Biochemist: What is the target?

Structural biologist: A ClbS/DfsB family four-helix bundle protein from a Chloroflexota bacterium, possibly just one domain of it. The binder is a nanobody. The structures are modelled, so every effect on binding is a prediction rather than a measurement.

Biochemist: Here are the sequences, each numbered sequentially along its chain.

Target: MDERRMTSQEVSEAVTRERGRLMGAIRALGDRASTVRVTDEGWTAKDVLAHCIHWVGQIAWGMGARMEQPAWVAGVEGRPSADDWNARVVEHYRLASLEQVIKDFDRAADALAQETRARSDEQINATDAIPWGGNRPLWQQIGAETFDHWPEHTAAIEQAAARDR

Starting nanobody: EVQLVESGGGTVQPGGSLRLSCEVSGTDIRFSNLGWDRQAPGKQRELVATILYTGETRYADSVKGRFAISRDKDKNTVYLEMNNLKPEDTAVYYCDVVYYDEDTGIFLRSWGQGTQVTVSS

Here is the predicted structure of the unmutated complex.
């Protein structure tokens, strides 16, 4: 499966589809997105969406998007783990409204979608296109932060919404 | 540490030309996304041109056809050729890079100090 190839159109469609499902789940919770626990670690749906901002933004930046540098990357020492980065982002948005988190997520996701659409099939399958990617094709790196990651979050949010009724 | 040093600014009459240079150190621009932004007095900083690690170039609508971004990978330098300059092009021009920082494991963005371009009648 790691030998699979995808077209740029297939990648763009998968990103768009799973974004729609994730955001549909978030909006269905409404105000509860900031209070209802979604993960075993105690994250709300807002926290789940917030951590996506960092990782989606990182891929978009690597692909060429021009966005402001996030405040939570300032003053970093050493090499934070993925959990450390997630904690920094969630803390950054702790007092922010759901509306603000959605706006910032939409900005990052729009940037990623634009960069994805700009890629040819050869580019989306290239393994040497991005220095952080090792030998993985670009589409797998995009997928890891989107259509191969968001469905788990979407499911968790939908389950939490059903329990909270 | 990534550093960027702009040069080539100055004062020119409307219709004139300038070439800005930006020497980059601390990262290999072959794998970076580079750009020029500008900020006029009292205005927000705005994107002017970008050149991606792929070689693709992009421009703000206000400068299309007049400005050209390029790079010299051997000199680790990015350029902005500005032609048919107009008074509204007057601004401080900043070079910037988005690069992968191996120490932190994420992409970061660094800016230069800027170079003044003045287009006076």
């Amino acid at each position: 499966m790691d030998e699979r190839r995808m077209t740029s159109q297939e990648v763009s469609e998968a990103v768009t589809r799973e974004r729609g499902r994730l955001m549909g789940a978030i909006r269905a919770l409404g105000d509860r997105a900031s209070t209802v626990r979604v993960t075993d670690e105690g994250w709300t749906a807002k926290d789940v969406l917030a951590h996506c901002i960092h990782w989606v933004g990182q891929i978009a930046w690597g692909m060429g998007a021009r966005m402001e540098q996030p405040a939570w990357v300032a003053g970093v020492e050493g090499r934070p783990s993925a959990d450390d980065w997630n904690a920094r982002v969630v803390e950054h948005y702790r007092l922010a409204s759901l509306e603000q988190v959605i706006k910032d997520f939409d900005r990052a996701a729009d940037a990623l979608a634009q960069e994805t659409r700009a890629r040819s099939d050869e580019q989306i399958n290239a393994t040497d296109a991005i220095p952080w990617g090792g030998n993985r094709p670009l589409w797998q790196q995009i997928g890891a932060e989107t259509f191969d990651h968001w469905p788990e979050h979407t499911a968790a949010i939908e389950q939490a919404a059903a329990r909270d009724r | 540490e990534v550093q960027l040093v702009e040069s080539g600014g100055g004062t020119v009459q409307p219709g004139g030309s300038l070439r800005l240079s930006c020497e980059v150190s601390g990262t290999d621009i072959r794998f970076s996304n580079l750009g020029w932004d500008r900020q006029a007095p009292g205005k927000q900083r705005e994107l002017v041109a970008t050149i991606l690690y792929t070689g693709e170039t992009r421009y703000a609508d206000s400068v299309k056809g007049r400005f050209a971004i390029s790079r010299d990978k051997d000199k680790n330098t990015v350029y902005l050729e500005m032609n048919n300059l107009k008074p509204e092009d007057t601004a401080v021009y900043y070079c910037d890079v988005v690069y992968y920082d191996e120490d932190t494991g994420i992409f970061l963005r660094s800016w230069g100090q800027g170079t003044q371009v003045t287009v006076s009648s």

Where is the site?

Structural biologist: It spans helical target residues, including Q58, W61, G62, V73 and W85, and loops around G64 to Q69, V76 to P80 and D128 to W132. The nanobody approaches with all three CDRs and some framework.

Biochemist: Before I put the binder mutation I106→H on the order sheet, does it hurt binding?

Structural biologist: Yes, predicted binding suffers badly. In CDR3, I106 nestles against target H54, Q58, V73 and W85. Histidine hydrogen-bonds to H54 and W85 and reaches W55, but both it and binder L108 lose V73. Polar bonds seem a poor substitute for an aliphatic fit here.

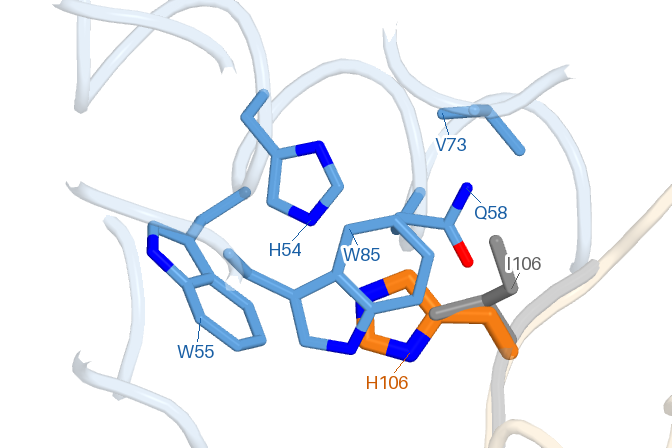
I106→H beside target H54, W55, Q58, V73 and W85, with the old side chain gray, the new one orange and the target blue. The close-ups each come from a single predicted structure, whose polar contacts are dashed; only those that persist from model to model count as bonds in the text.

Biochemist: How would you characterise the impact of I106→P on the bound state?

Structural biologist: It is strongly destabilised in the prediction. No reliable pose emerges, so I can't describe new contacts. Proline may distort the loop that holds this position against Q58, V73 and W85.

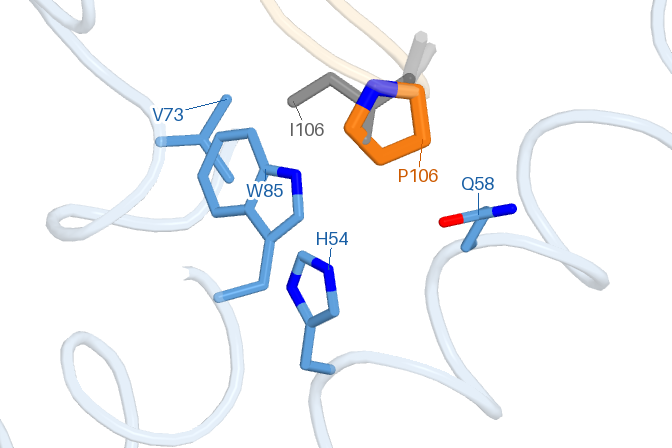
I106→P with target H54, Q58, V73 and W85.

Biochemist: What's the binding outcome of N33→W?

Structural biologist: A large predicted reduction. N33, in CDR1, hydrogen-bonds to the target backbone at W61 and G62. Tryptophan lies along G62, M63 and G64 without those bonds. Binder Y53 gains a bond to the D128 backbone, but binder L52 loses G64. Exposed backbone probably needs a compact polar partner.

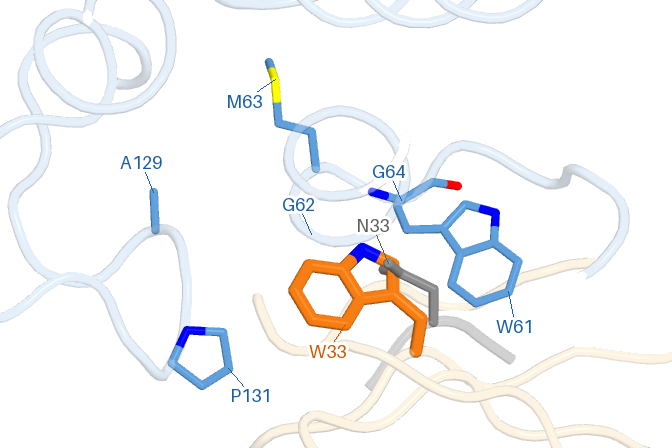
N33→W with target W61, G62, M63 and G64.

Biochemist: Would L108→N hurt binding?

Structural biologist: No, it's predicted to be essentially neutral. This CDR3 position trades a hydrophobic contact with target V73 for a hydrogen bond to Q69, while binder R109 loses its backbone bond to Q69. The changes may cancel. The starting sequence remains our working design.

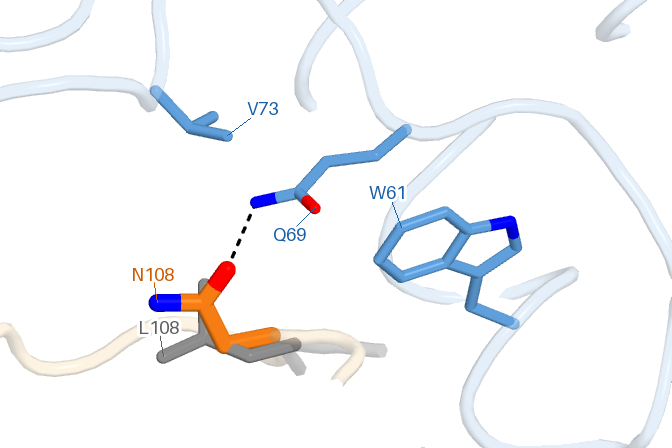
L108→N with target W61, Q69 and V73.

Biochemist: How do D96→E and Y100→L together affect the bound state?

Structural biologist: The modelled bound state is about as stable. Both are in CDR3. Glutamate preserves the salt bridge to target R66, which binder L47 now also touches. Leucine gives up tyrosine's hydrogen bond to R79 but still covers P131 and W132. Neither mutation is kept.

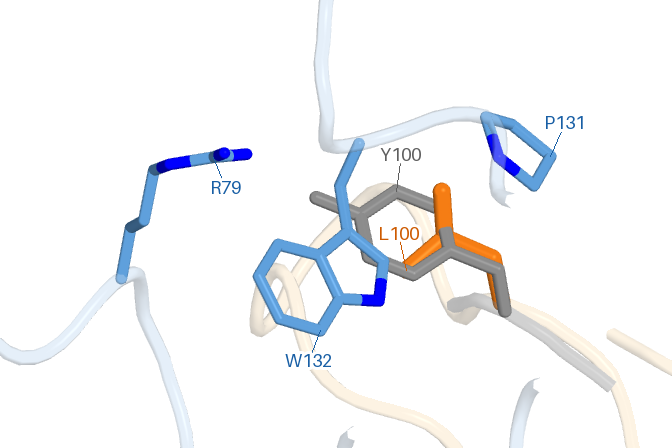
Y100→L with target R79, P131 and W132.

Biochemist: What's the outcome of N33→Y?

Structural biologist: A steep reduction in predicted binding. Tyrosine bonds to the G62 backbone and lies against G62 through G64, but the W61 bond goes, and binder L52 again loses G64. New contacts from binder L47 to R66 and Y53 to P131 apparently can't compensate.

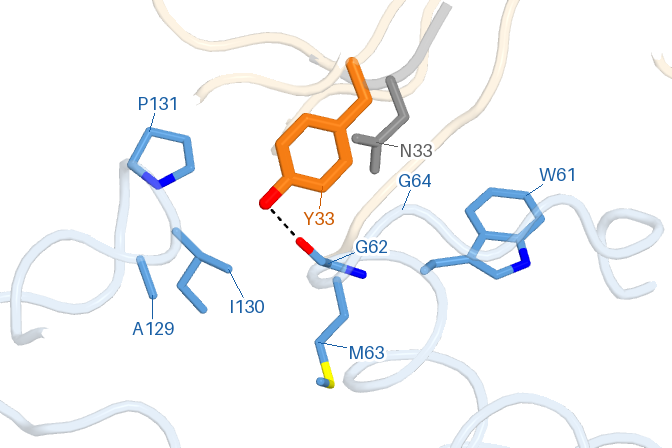
N33→Y with target W61, G62, M63, G64 and P131.

Biochemist: Before I order T104→K, does it hurt binding?

Structural biologist: No, it's predicted to help, and this variant becomes the working design. T104, in CDR3, touches target V76. Lysine instead rests against P80 and bonds through its backbone to W85. Binder E102 loses its backbone bond to R79, while D103 moves against that arginine and forms a salt bridge. The benefit may come from this resettling of the loop.

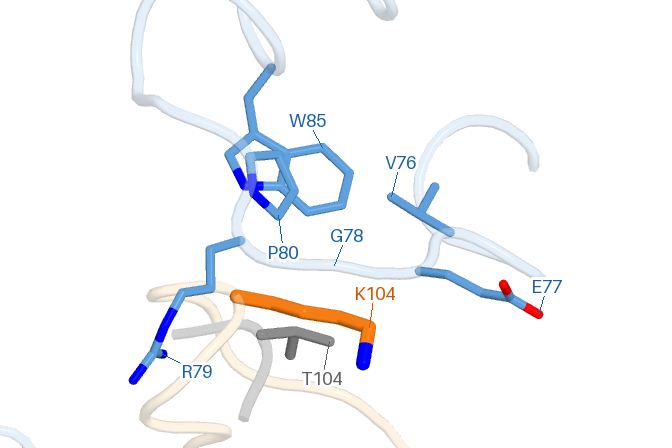
T104→K with target V76, R79, P80 and W85.

Biochemist: What does N33→S do to the bound state?

Structural biologist: The prediction has it destabilised, though less severely than with the aromatics. Serine only grazes target G64 and loses the backbone bonds to W61 and G62. It is polar, but probably too short to do asparagine's job.

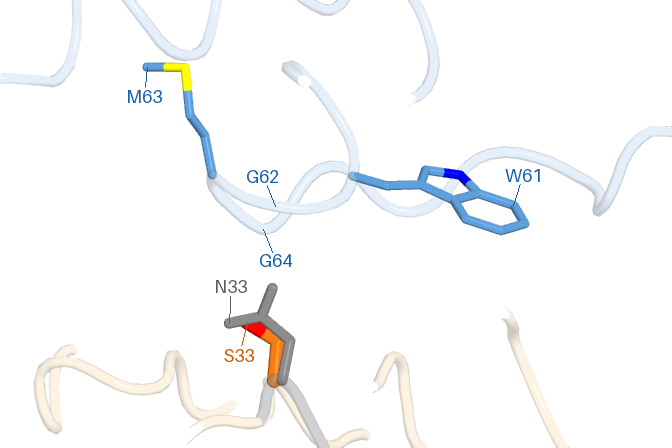
N33→S with target W61, G62, M63 and G64.

Biochemist: What's the binding outcome of K104→I?

Structural biologist: A predicted reduction. Isoleucine touches target V76 and W85 but gives up P80 and the backbone bond to W85. Binder D103 loses its salt bridge to R79, and E102 regains its old bond. That resembles the threonine arrangement, suggesting that β-branched residues hold the loop less favourably. Lysine stays.

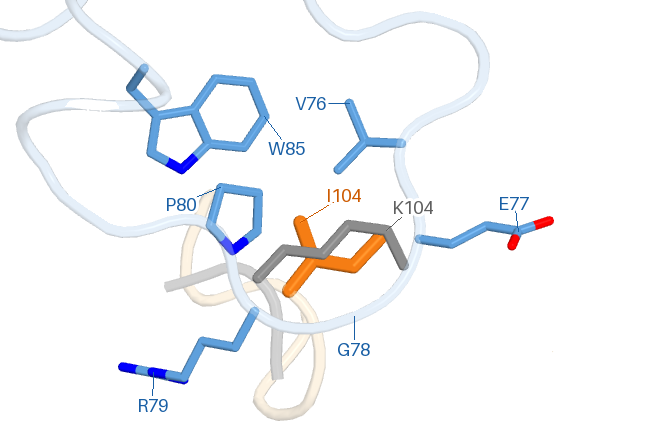
K104→I with target V76, R79, P80 and W85.

Biochemist: Does Y100→L on its own hurt binding?

Structural biologist: No, it's essentially neutral in the model. In the working design, Y100 leans on target W132. Leucine touches both P131 and W132, and binder K104 picks up V76. Either hydrophobic side chain seems adequate, and tyrosine stays.

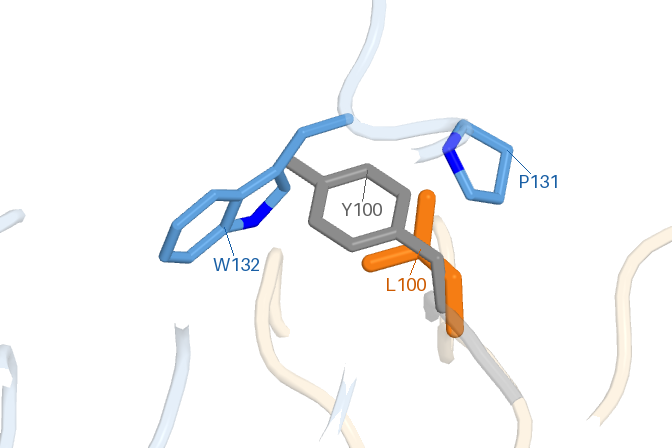
Y100→L with target P131 and W132.

Biochemist: How would you characterise the impact of F107→Y?

Structural biologist: The predicted bound state is essentially unaltered. F107, in CDR3, sits against target Q58, G62 and W132, with a backbone hydrogen bond to Q58. Tyrosine preserves all that and adds W61. The shared ring probably does the work, and we keep phenylalanine.

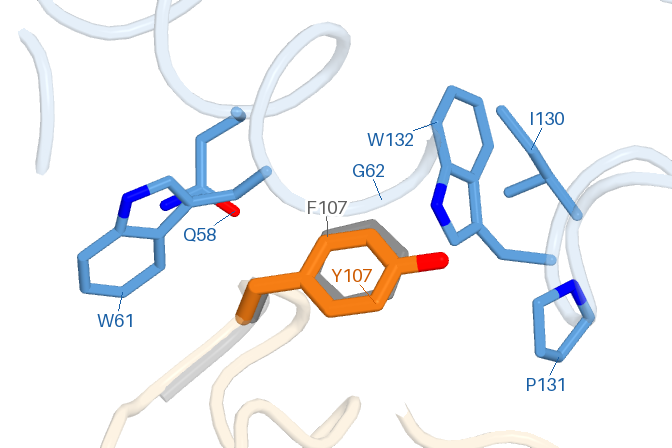
F107→Y with target Q58, W61, G62 and W132.

Biochemist: What's the outcome of N33→Y combined with D103→V?

Structural biologist: A large reduction in predicted binding. Y33 loses the W61 bond, despite keeping the one to G62 and adding a backbone bond to R66. Valine only brushes G78 and R79, so the salt bridge disappears. Binder F31, L52 and Y53 lose P131, G64 and M63 respectively. This variant alone can't apportion the damage.

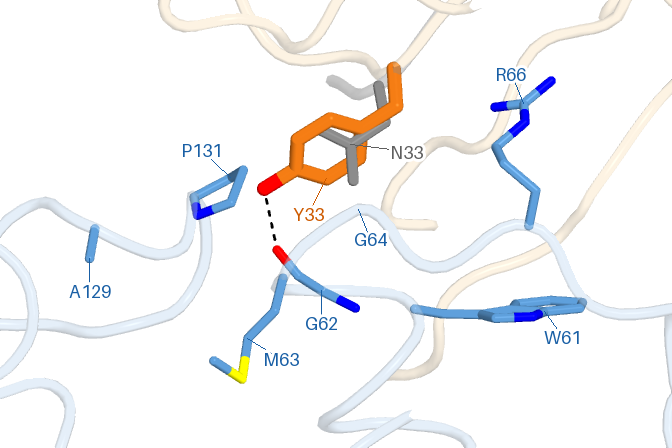
N33→Y with target W61, G62, M63, G64 and R66.

Biochemist: And does N33→Y alone hurt the working design?

Structural biologist: Yes, predicted binding suffers greatly. Tyrosine again bonds to G62 but not W61, and binder F31, L52 and Y53 lose the same contacts, probably because the ring crowds them away. It is enough to cause a large loss even with D103 intact, so valine's own effect remains uncertain.

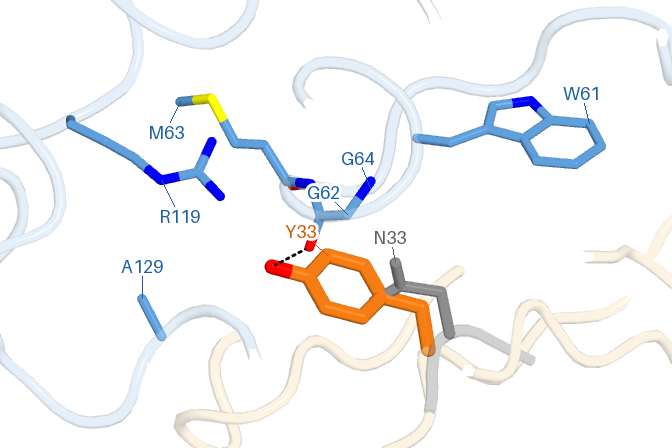
N33→Y with target W61, G62, M63 and G64.

Biochemist: How does the bound state respond to L52→W with D96→N?

Structural biologist: It is strongly destabilised in the model. In CDR2, tryptophan keeps leucine's contact with target G64 and adds a hydrogen bond to its backbone. N96 loses the salt bridge and hardly reaches R66. Either the added bulk or the lost charge could matter, and this pair doesn't separate them.

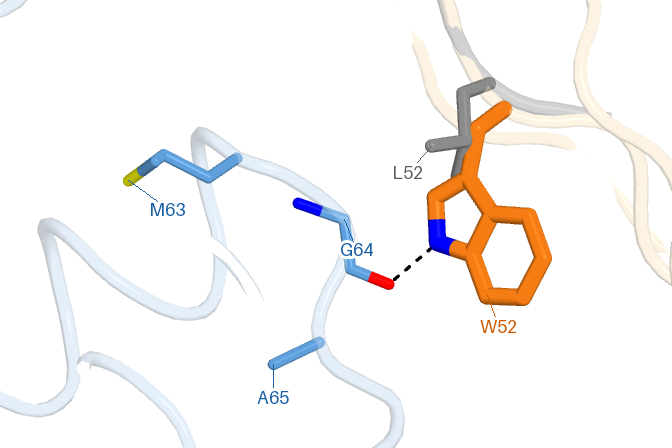
L52→W with target M63, G64 and A65.

Biochemist: What's the binding outcome of L108→D with R109→Q?

Structural biologist: A predicted improvement, and both join the working design. Aspartate swaps the contact with target V73 for a hydrogen bond to Q69. Glutamine stays against W61 and loses arginine's bonds to M67 and Q69, but it also removes a positive charge close to target R66. Relieving that repulsion is a plausible explanation, although neither mutation is isolated.

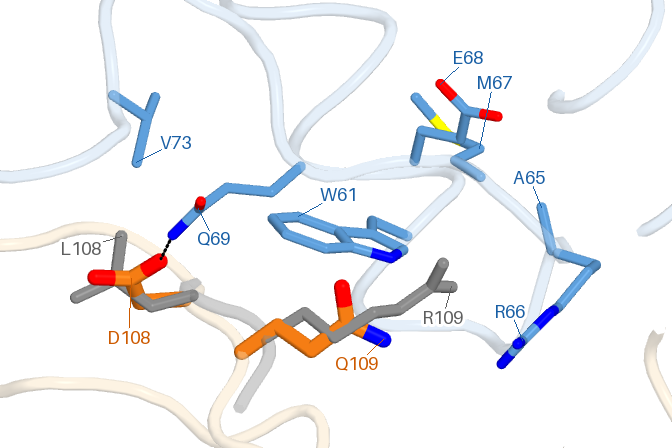
L108→D and R109→Q with target W61, R66, M67, Q69 and V73.

Biochemist: Before D96→W goes on the order sheet, does it hurt binding?

Structural biologist: No, it actually helps in the prediction, so we carry it forward. Tryptophan gives up the salt bridge and scarcely touches target R66, and binder I106 loses a contact with W55. The contacts don't explain the gain. That bridge is dispensable here, which casts suspicion on L52→W in the earlier pair, though the background differed.

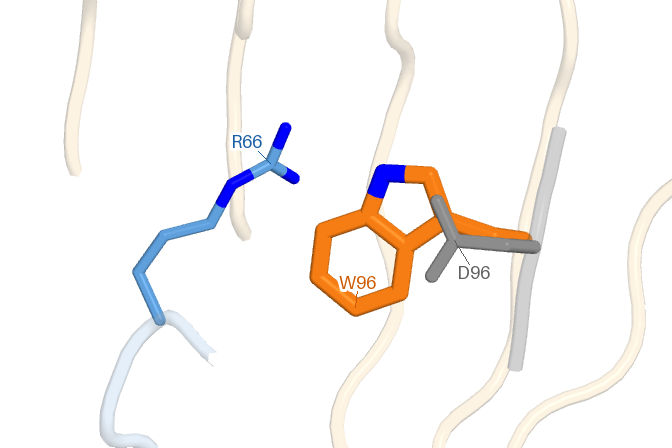
D96→W with target R66.

Biochemist: What is the impact of I106→V on the bound state?

Structural biologist: Its predicted stability barely changes. Valine loses target V73 but still rests against Q58 and W85. Since histidine also lost V73, a compact aliphatic shape probably matters more than that particular contact. Isoleucine stays.

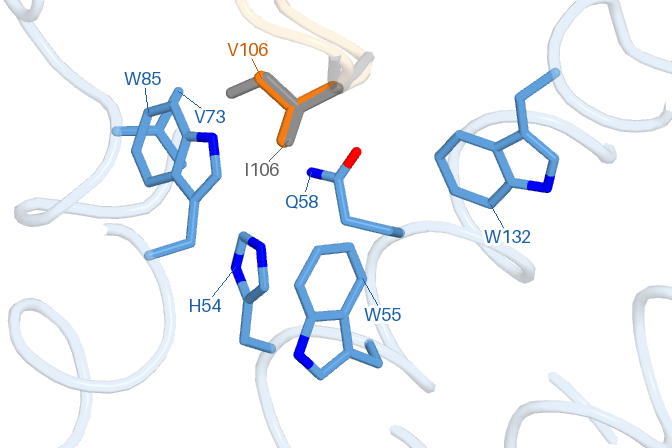
I106→V with target Q58, V73 and W85.

Biochemist: What's the binding outcome of W96→Q?

Structural biologist: No meaningful predicted shift, so tryptophan stays. Glutamine likewise makes only glancing contact with target R66. Elsewhere, binder F31 gains A129, Y53 gains P131 and Q109 gains Q69, while Y100 loses P131 and F107 loses I130. The earlier benefit may owe more to removing aspartate than to adding a ring.

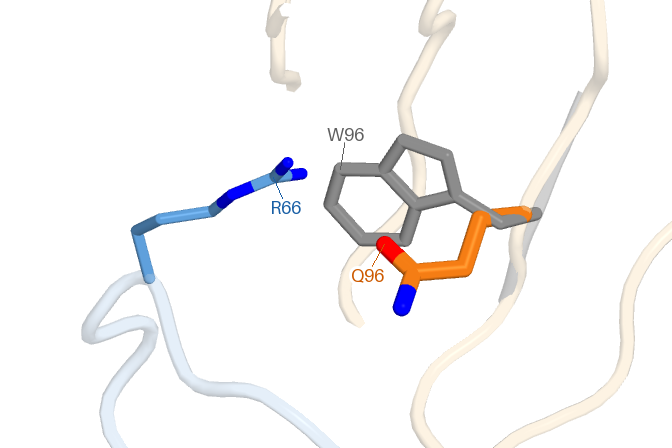
W96→Q with target R66.

Biochemist: Which design comes out best overall?

Structural biologist: The one carrying D96→W, T104→K, L108→D and R109→Q. It is predicted to bind far better than the start, with a confidently modelled interface.

Final nanobody: EVQLVESGGGTVQPGGSLRLSCEVSGTDIRFSNLGWDRQAPGKQRELVATILYTGETRYADSVKGRFAISRDKDKNTVYLEMNNLKPEDTAVYYCWVVYYDEDKGIFDQSWGQGTQVTVSS

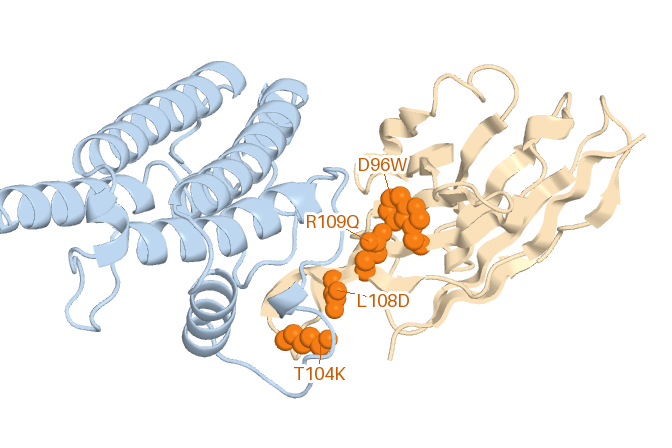
The final complex, with the target pale blue, the binder pale orange and side chains that differ from the start as orange spheres.

Biochemist: So what does this target want from a binder?

Structural biologist: The predictions favour asparagine at binder position 33, bonding to the target backbone at W61 and G62. In CDR3, they favour isoleucine or valine at 106 against Q58 and W85, an aromatic ring at 107 against Q58, G62 and W132, and tyrosine or leucine at 100 by P131 and W132. Lysine at 104 goes with a salt bridge from binder D103 to target R79.

Around target R66 and Q69, they favour D108 and Q109 as a pair, and uncharged tryptophan or glutamine at 96. Binder D37 still pairs with R66, and R58 with E115, though neither is varied here.

They argue against aromatics or serine at 33, histidine or proline at 106, threonine or isoleucine at 104, and L52→W combined with D96→N. Extra contacts alone are a poor guide, because several variants gain hydrogen bonds and still lose predicted binding.